Client: The target is a WGR domain-containing protein from Nocardiopsaceae, possibly just one domain of it: MDDGEDDDRHEAAAHIEWQKQGVWLVLWGSYTRRFWAYARWPVPRGGAVVSGVDADALYAEMRRVEREHGFLRWRHGSG

The starting binder is an antibody Fv: VH: QITLKESGPTLVKPTQTLTLTCTVSGFSLKFNGVNWIRQPPGKALEWLGVIGILNNKRYNAAFMSRLTITKDNSKNQVVLTMNNMDPVDTATYYCARQAYGYMPQVIDYWGQGTLVTVSS VL: DIQMTQSPSSLSASVGDRVTITCKASQDIDDELAWYQQKPGKAPKLLIYDATNRFTGVPDRFSGSGYGTDFTFTISSLQPEDIATYFCQQYYSYPYTFGQGTKLEIK

Structure prediction before any mutation:
Amino acid sequence: MDDGEDDDRHEAAAHIEWQKQGVWLVLWGSYTRRFWAYARWPVPRGGAVVSGVDADALYAEMRRVEREHGFLRWRHGSG
Amino acid sequence: QITLKESGPTLVKPTQTLTLTCTVSGFSLKFNGVNWIRQPPGKALEWLGVIGILNNKRYNAAFMSRLTITKDNSKNQVVLTMNNMDPVDTATYYCARQAYGYMPQVIDYWGQGTLVTVSS
Amino acid sequence: DIQMTQSPSSLSASVGDRVTITCKASQDIDDELAWYQQKPGKAPKLLIYDATNRFTGVPDRFSGSGYGTDFTFTISSLQPEDIATYFCQQYYSYPYTFGQGTKLEIK
Repeated sequence: MDDGEDDDRHEAAAHIEWQKQGVWLVLWGSYTRRFWAYARWPVPRGGAVVSGVDADALYAEMRRVEREHGFLRWRHGSG
Repeated sequence: QITLKESGPTLVKPTQTLTLTCTVSGFSLKFNGVNWIRQPPGKALEWLGVIGILNNKRYNAAFMSRLTITKDNSKNQVVLTMNNMDPVDTATYYCARQAYGYMPQVIDYWGQGTLVTVSS
Repeated sequence: DIQMTQSPSSLSASVGDRVTITCKASQDIDDELAWYQQKPGKAPKLLIYDATNRFTGVPDRFSGSGYGTDFTFTISSLQPEDIATYFCQQYYSYPYTFGQGTKLEIK
């Protein structure tokens, strides 16, 4: 699936997932031209999938879900 | 440790172009953003713009007609270019990191700033 | 653009006093507000993010509260090294905007 044009975006998706300590699965969608994030934690009401056209938009959507669902297991302690 | 340093303290004449370089250490420009912010003497801080992951850019509309932000990830440098300088642009200019990921998209580390004076 | 109105503009207090600074946003910014400390000739330092969270290494005497449009920054027991200008910043939407600052002095 990976071509040279999308390598930077796949790398960015992997980095975002690592920064979130793996609690989101993060992928670049080559056909949609969007980043996608799939929650791996027990989100109330059956989980969450979010997307963004760039990394900023994706982070904003993940943050919105994290806040809305009050997931107290997230910790801001590692830097 | 995370550091940012602005270089190019300058006296600039009206109408000339300002170029400032921010050199960063302790983090990757590939995965973090850098903001430019200025503070005119005795006045509030003004956000100029940001360059982030995959060269995604945002500019303050008040400056966007004369402002360009670029970067070179391999050189750890972010460059601010501002055309047509005027005495009202006299300020201390800062570069500052915008973190992504675990921390919210907050400005967390700032450079020490560089004074730019615009006068004839 | 979201306007950040900070009060007071300046303030004098004694060591040990409780100090309160407020910041009001012109529209709802949820909790996407930071507080900074800036000493003369020095870079700003992040103290509080997301309205209430202390940044790494920030002493317990610094705290923040608020939601929506009204935000408060508190120093529970003022210390001599706290002489500085304090300002808020919203990061809810671009352009990021700052309060005008509060200059804090010791009596």

Where does it sit on the target?

Consultant: On a mostly helical surface with acidic residues, including E11, D54 and D56, and a basic pair, R63 and R67. In the starting model, VH meets the acidic residues and the target's H15 and Y59, while acidic VL side chains face the arginines. Numbering is sequential along each chain. All structures and outcomes here are computed predictions, untested by experiment.

Client: Let's compare each candidate with the best design so far, the template. Is the combination of VH K30Y, VH N56H and VL D31W predicted to strengthen or weaken binding?

Consultant: Predicted to weaken it, so the template stays. Originally, VH K30 forms a salt bridge with target E11, VH N56 hydrogen-bonds to target D54, and VL D31 pairs with target R63 and R67. Losing complementary charges plausibly hurts, but the candidate cannot be placed reliably, and no single mutation can be blamed.

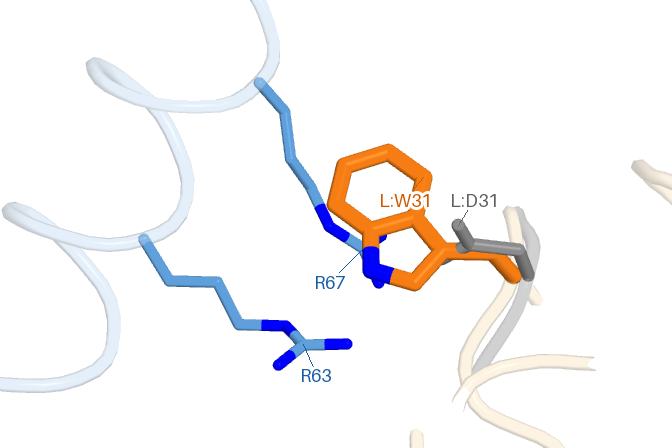
VL D31W is overlaid on the template's pose near target R63 and R67, with the old side chain gray, the new one orange and target residues blue. Dashes in these pictures mark polar contacts in a single prediction; only those that persist from model to model count as bonds in the text.

Client: If we introduce VH M103R, should we expect the binder to improve?

Consultant: No, expect no meaningful change. VH M103 has no consistent contact, and arginine lands near the similarly charged target R63. VH Q105 also loses its hydrogen bond to the backbone of target D56. Neither change appears costly, and the template keeps methionine.

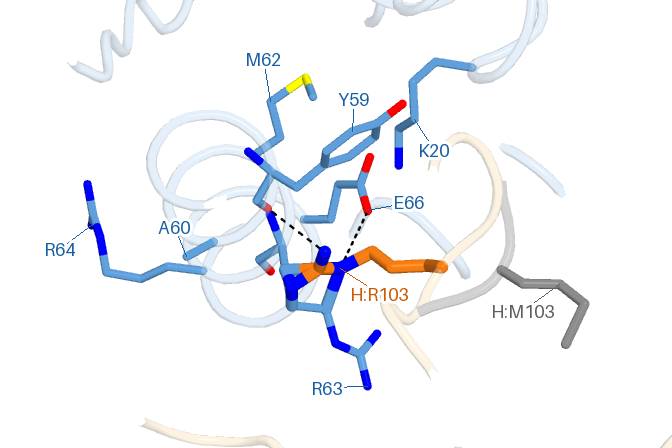
VH M103R is shown with target residues including K20, Y59, R63 and E66.

Client: True or false: with VH Y102F, VL D30S and VL Y92T, predicted binding falls below the template's.

Consultant: False; it is predicted to bind better, and all three carry forward. VH Y102 only grazes target Q19, whereas phenylalanine lies against target K20, Q21, F71 and R75, its backbone hydrogen-bonding to Q19 and K20. VL S30 turns a marginal contact with target R67 into a hydrogen bond and packing. VL position 92 has no lasting contact either way. This candidate alone cannot apportion the credit.

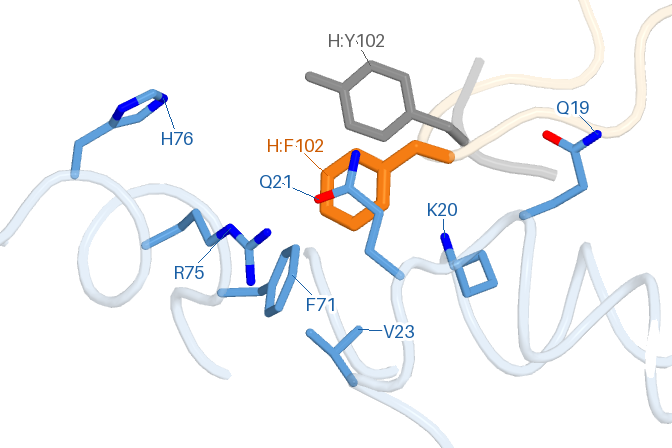
VH Y102F is shown with target Q19, K20, Q21, F71 and R75.

Client: Is VH Q98R predicted to strengthen or weaken binding?

Consultant: Predicted to strengthen it, so it joins the template. Glutamine has no stable partner, while the longer, positive arginine forms a salt bridge with target D56, the likely source of the gain. Other contacts rearrange: VH F31 and G101 gain backbone hydrogen bonds, while VH Y100 loses some contacts and VH R58 loses a salt bridge to target D54.

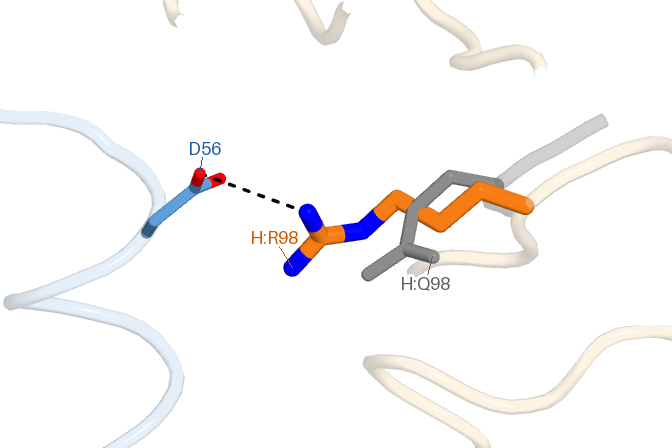
VH Q98R is shown with target D56.

Client: Should we expect an improvement from VH N56D?

Consultant: No, expect a large decline. In this template VH N56 only brushes target D54 and D56. Aspartate is similar in size but presses a negative charge against target D54, so repulsion is the probable cause. Asparagine stays.

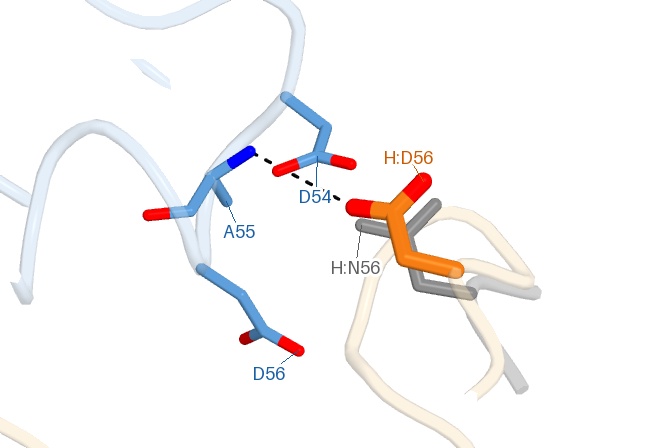
VH N56D appears beside target D54, A55 and D56.

Client: True or false: with VH F102Y, the modelled binder no longer holds the target as well.

Consultant: True, it is predicted to bind less well. In this template the phenylalanine rests against target K20, Q21, V23, E66 and F71; tyrosine merely skims target R63. VH F31 and G101 also lose backbone hydrogen bonds. The added hydroxyl seems poorly suited to that partly nonpolar patch. This reversal isolates VH F102 as a contributor to the earlier gain, and we keep it.

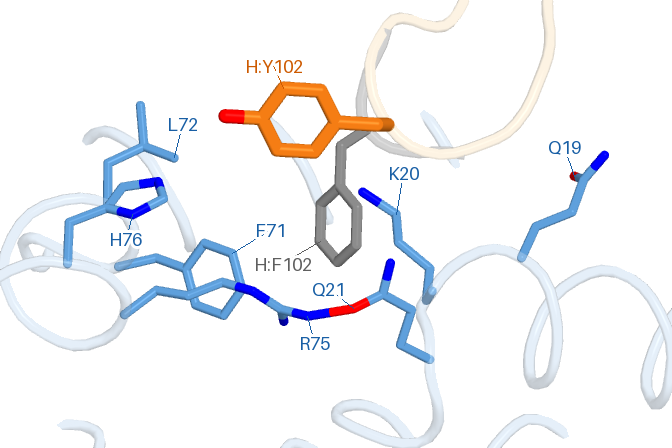
VH F102Y is shown with target K20, Q21, F71 and R75.

Client: Is VH R98N predicted to strengthen or weaken binding?

Consultant: Predicted to weaken it greatly. Short, neutral asparagine gives up the salt bridge to target D56 and finds no other partner. VL E32 gains a salt bridge with target R67, apparently too little to compensate. Arginine stays.

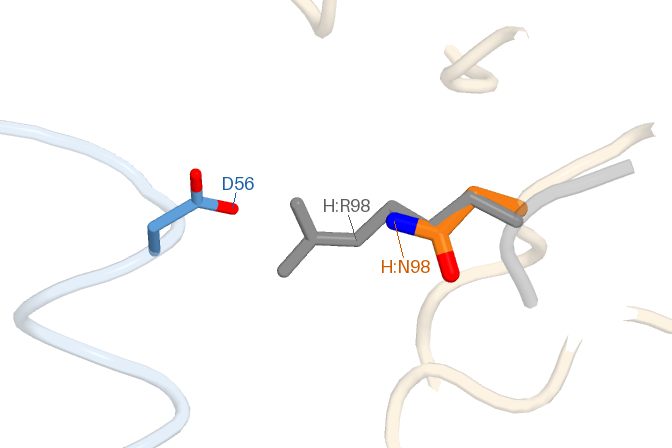
VH R98N is shown with target D56.

Client: If we introduce VH F31R, should the binder improve?

Consultant: No, expect a steep decline. The phenylalanine ring lies against target E11 and H15. Arginine keeps the H15 contact and the backbone hydrogen bond to target Q19, but loses E11 despite their opposite charges. This helical surface seems to suit a flat ring better than a flexible cation, so the template is unchanged.

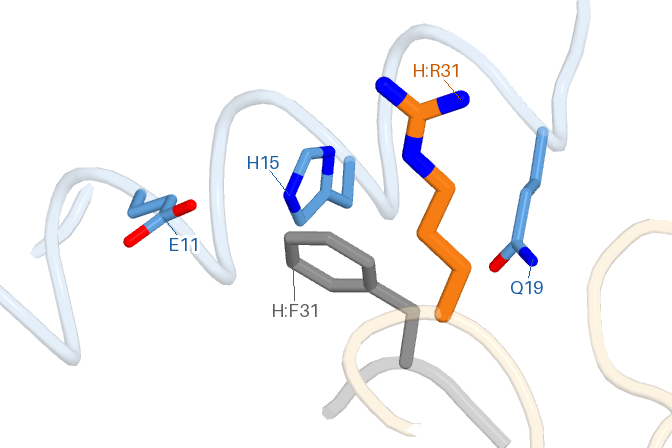
VH F31R appears with target E11, H15 and Q19.

Client: True or false: VH G101L lowers predicted binding.

Consultant: True, and by a wide margin. Glycine's backbone hydrogen-bonds to target K20 and Y59, whereas leucine makes no persistent contact. Nearby, VH F102 loses target V23 and VH P104 loses target Y59. Some contacts form elsewhere, but the loop probably needs glycine's small size or flexibility to settle here. Glycine stays.

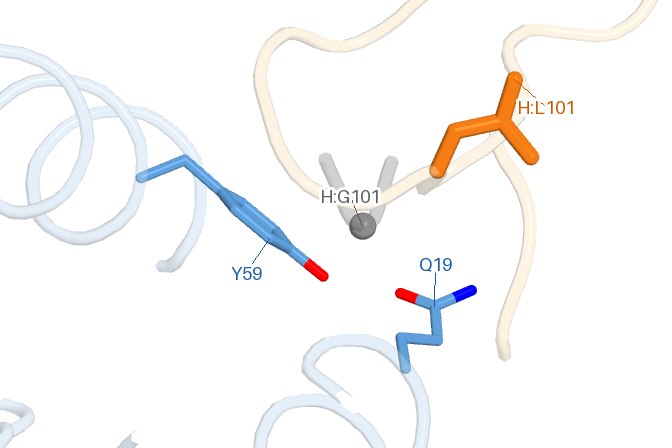
VH G101L is shown with target Q19 and Y59.

Client: Are VH I53D, R98Y and P104L together predicted to strengthen or weaken binding?

Consultant: Predicted to weaken it, so none is kept. VH position 53 trades packing against target A55 for hydrogen bonds to target H15, Q19 and Y59. However, VH Y98 lacks the salt bridge to target D56, and VH L104 gives up proline's contact with target Y59, only grazing R63. The binder also shifts, with VH K30 and F31 losing target E11. New hydrogen bonds need not repay such losses, though the individual effects cannot be separated.

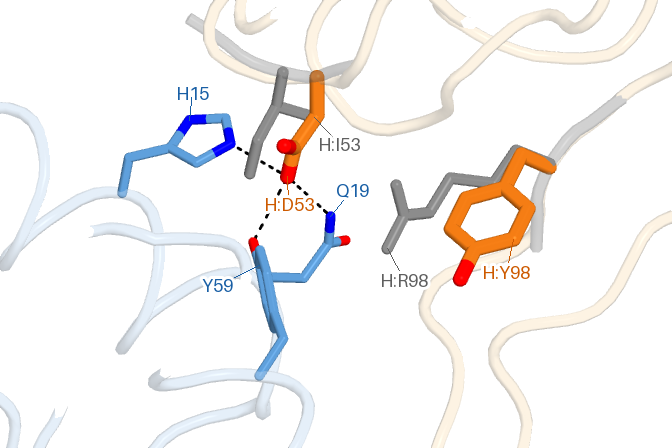
VH I53D and R98Y are shown with target H15, Q19 and Y59, the template overlaid on the candidate's pose.

Client: Should we expect VH K30N to improve the binder?

Consultant: No, expect a decline. Lysine lies along target E11 and forms a salt bridge with it, while asparagine makes no regular contact. It presumably lacks both the reach and the charge, so lysine stays.

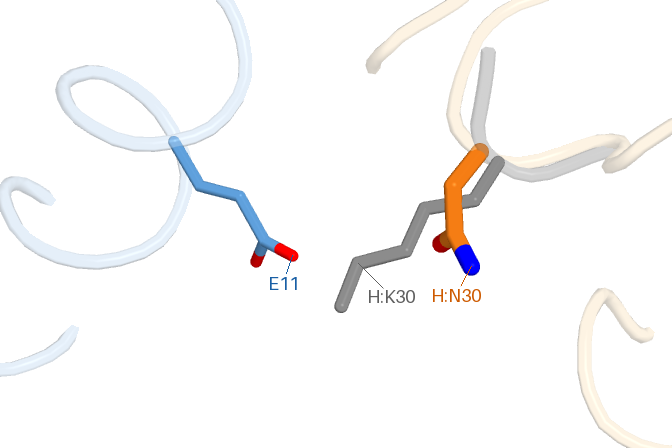
VH K30N appears with target E11.

Client: True or false: with VH Q105F, predicted binding falls below the template's.

Consultant: False; it is predicted to bind better, and this becomes the template. The glutamine has no dependable contact by now, whereas phenylalanine settles against target D56, Y59 and A60. Covering that stretch of helix with a broad nonpolar ring likely explains the gain. VH L54 and Y100 add packing against target A12 and D56 respectively, although VL D31 loses its salt bridge to target R63.

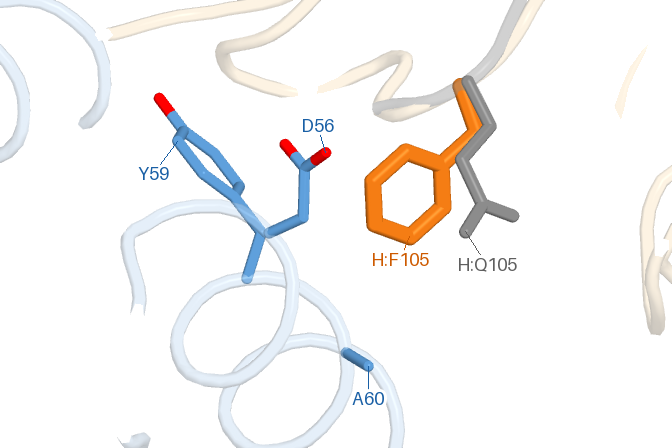
VH Q105F is shown with target D56, Y59 and A60.

Client: Is VH F31Y predicted to strengthen or weaken binding?

Consultant: Neither; predicted binding stays about the same. Tyrosine preserves the packing against target E11 and H15 and the backbone hydrogen bond to Q19. It adds a hydrogen bond to E11, while VH L54 loses target A12. The shared ring appears to matter most, and the template keeps phenylalanine.

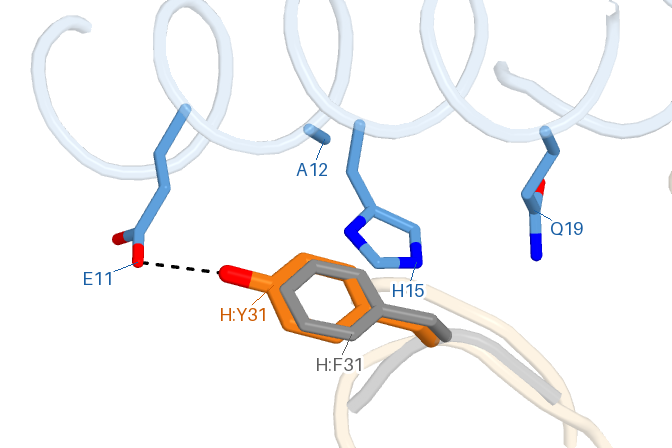
VH F31Y appears with target E11, A12, H15 and Q19.

Client: If we combine VH F31Y, R98K and P104D, should we expect improvement?

Consultant: No, expect a decline, so the template stands. VH Y31 exchanges packing against target E11 for a hydrogen bond, and VH K98 retains the salt bridge to target D56. VH D104 still touches target Y59 and replaces packing against R63 with a salt bridge. These contacts do not explain the decline. Since VH F31Y alone is neutral, suspicion falls on the other two or on the combination.

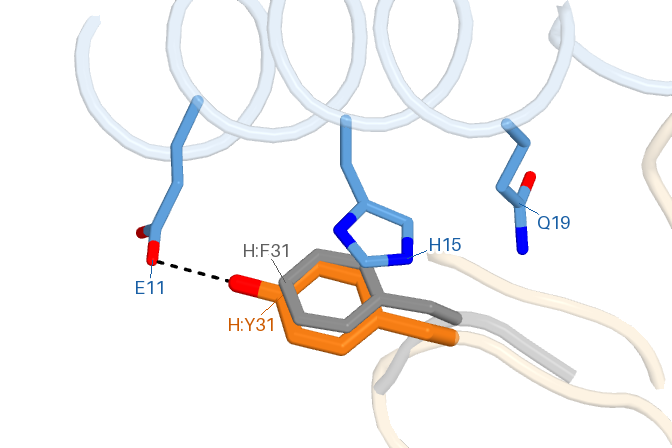
VH F31Y from this combination is shown with target E11, H15 and Q19.

Client: True or false: with VH N32H, the modelled binder no longer binds as well.

Consultant: False; it is predicted to bind about as well. Both side chains only skim target Q19, suggesting that neither contributes much, and VH L54 loses target A12 without evident cost. The mutation is not carried forward.

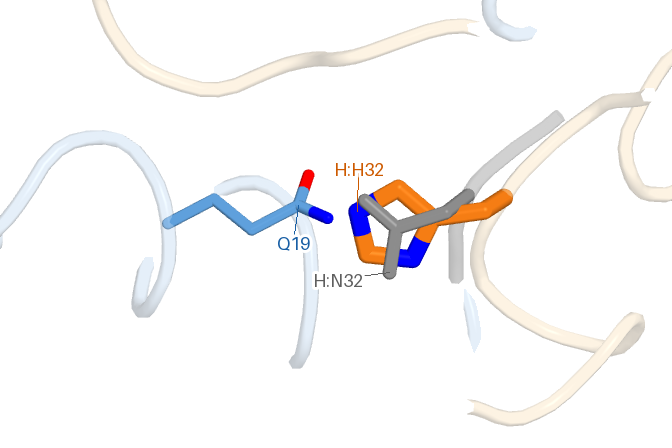
VH N32H is shown with target Q19.

Client: Is VH P104D alone predicted to strengthen or weaken binding?

Consultant: Predicted to weaken it, so proline stays. Proline rests against target Y59 and R63. Aspartate keeps Y59 and forms salt bridges with target K20 and R63, but VH G101 loses its backbone hydrogen bond to Y59. Proline may hold the loop in a shape worth more than those charge pairs. This mutation could also account for the earlier combination's decline, leaving the effect of VH R98K unresolved.

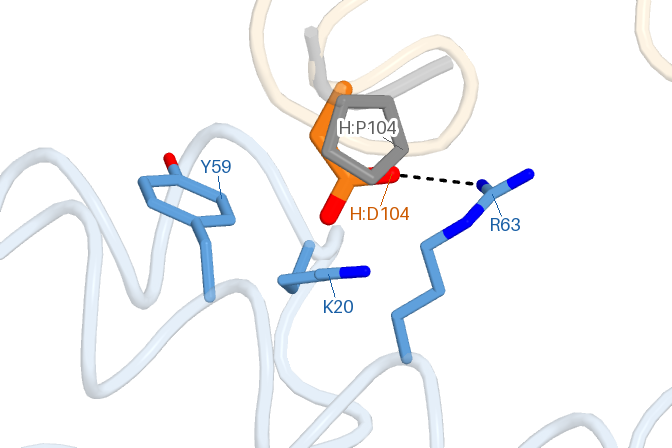
VH P104D appears with target K20, Y59 and R63.

Client: Which design comes out best overall?

Consultant: The one carrying VH Q98R, Y102F and Q105F with VL D30S and Y92T. It is predicted to bind far better than the start, with a confidently modelled interface: VH: QITLKESGPTLVKPTQTLTLTCTVSGFSLKFNGVNWIRQPPGKALEWLGVIGILNNKRYNAAFMSRLTITKDNSKNQVVLTMNNMDPVDTATYYCARRAYGFMPFVIDYWGQGTLVTVSS VL: DIQMTQSPSSLSASVGDRVTITCKASQDISDELAWYQQKPGKAPKLLIYDATNRFTGVPDRFSGSGYGTDFTFTISSLQPEDIATYFCQQYTSYPYTFGQGTKLEIK

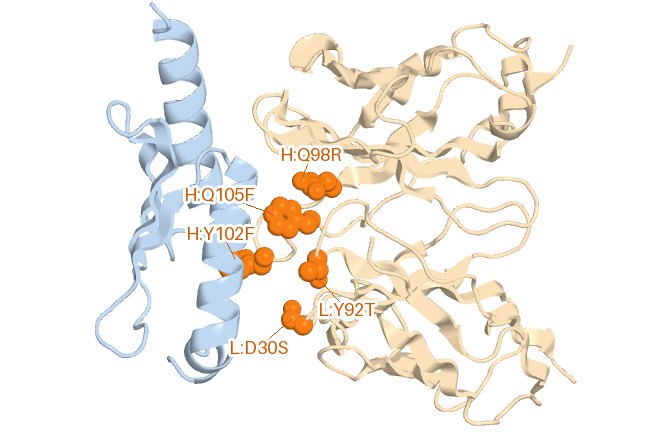
The final complex shows the target in pale blue and the binder in pale orange, with side chains that differ from the start as orange spheres.

Client: So what does this target want from a binder?

Consultant: The predictions favor an interface centered on CDR-H3. VH R98 supplies a positive charge for target D56, VH F102 a nonpolar ring for the patch around target V23 and F71, and VH F105 another for target Y59 and A60. VH G101 and P104 appear to maintain the loop's fit. In CDR-H1, they favor lysine at VH 30 for target E11, and phenylalanine or tyrosine at VH 31 against target E11 and H15.

The model also has VH Y100 against target D56 and Y59, nonpolar VH I53 and L54 against target A55 and F35 respectively, and acidic VL D31, E32 and D50 facing target R63 and R67, though no candidate isolates their contributions.

The predictions argue against a negative charge at VH 56, short neutral replacements at VH 30 or 98, arginine at VH 31, bulk at VH 101 and a hydroxyl on the VH 102 ring. They also favor keeping VH P104, even when a replacement offers new salt bridges.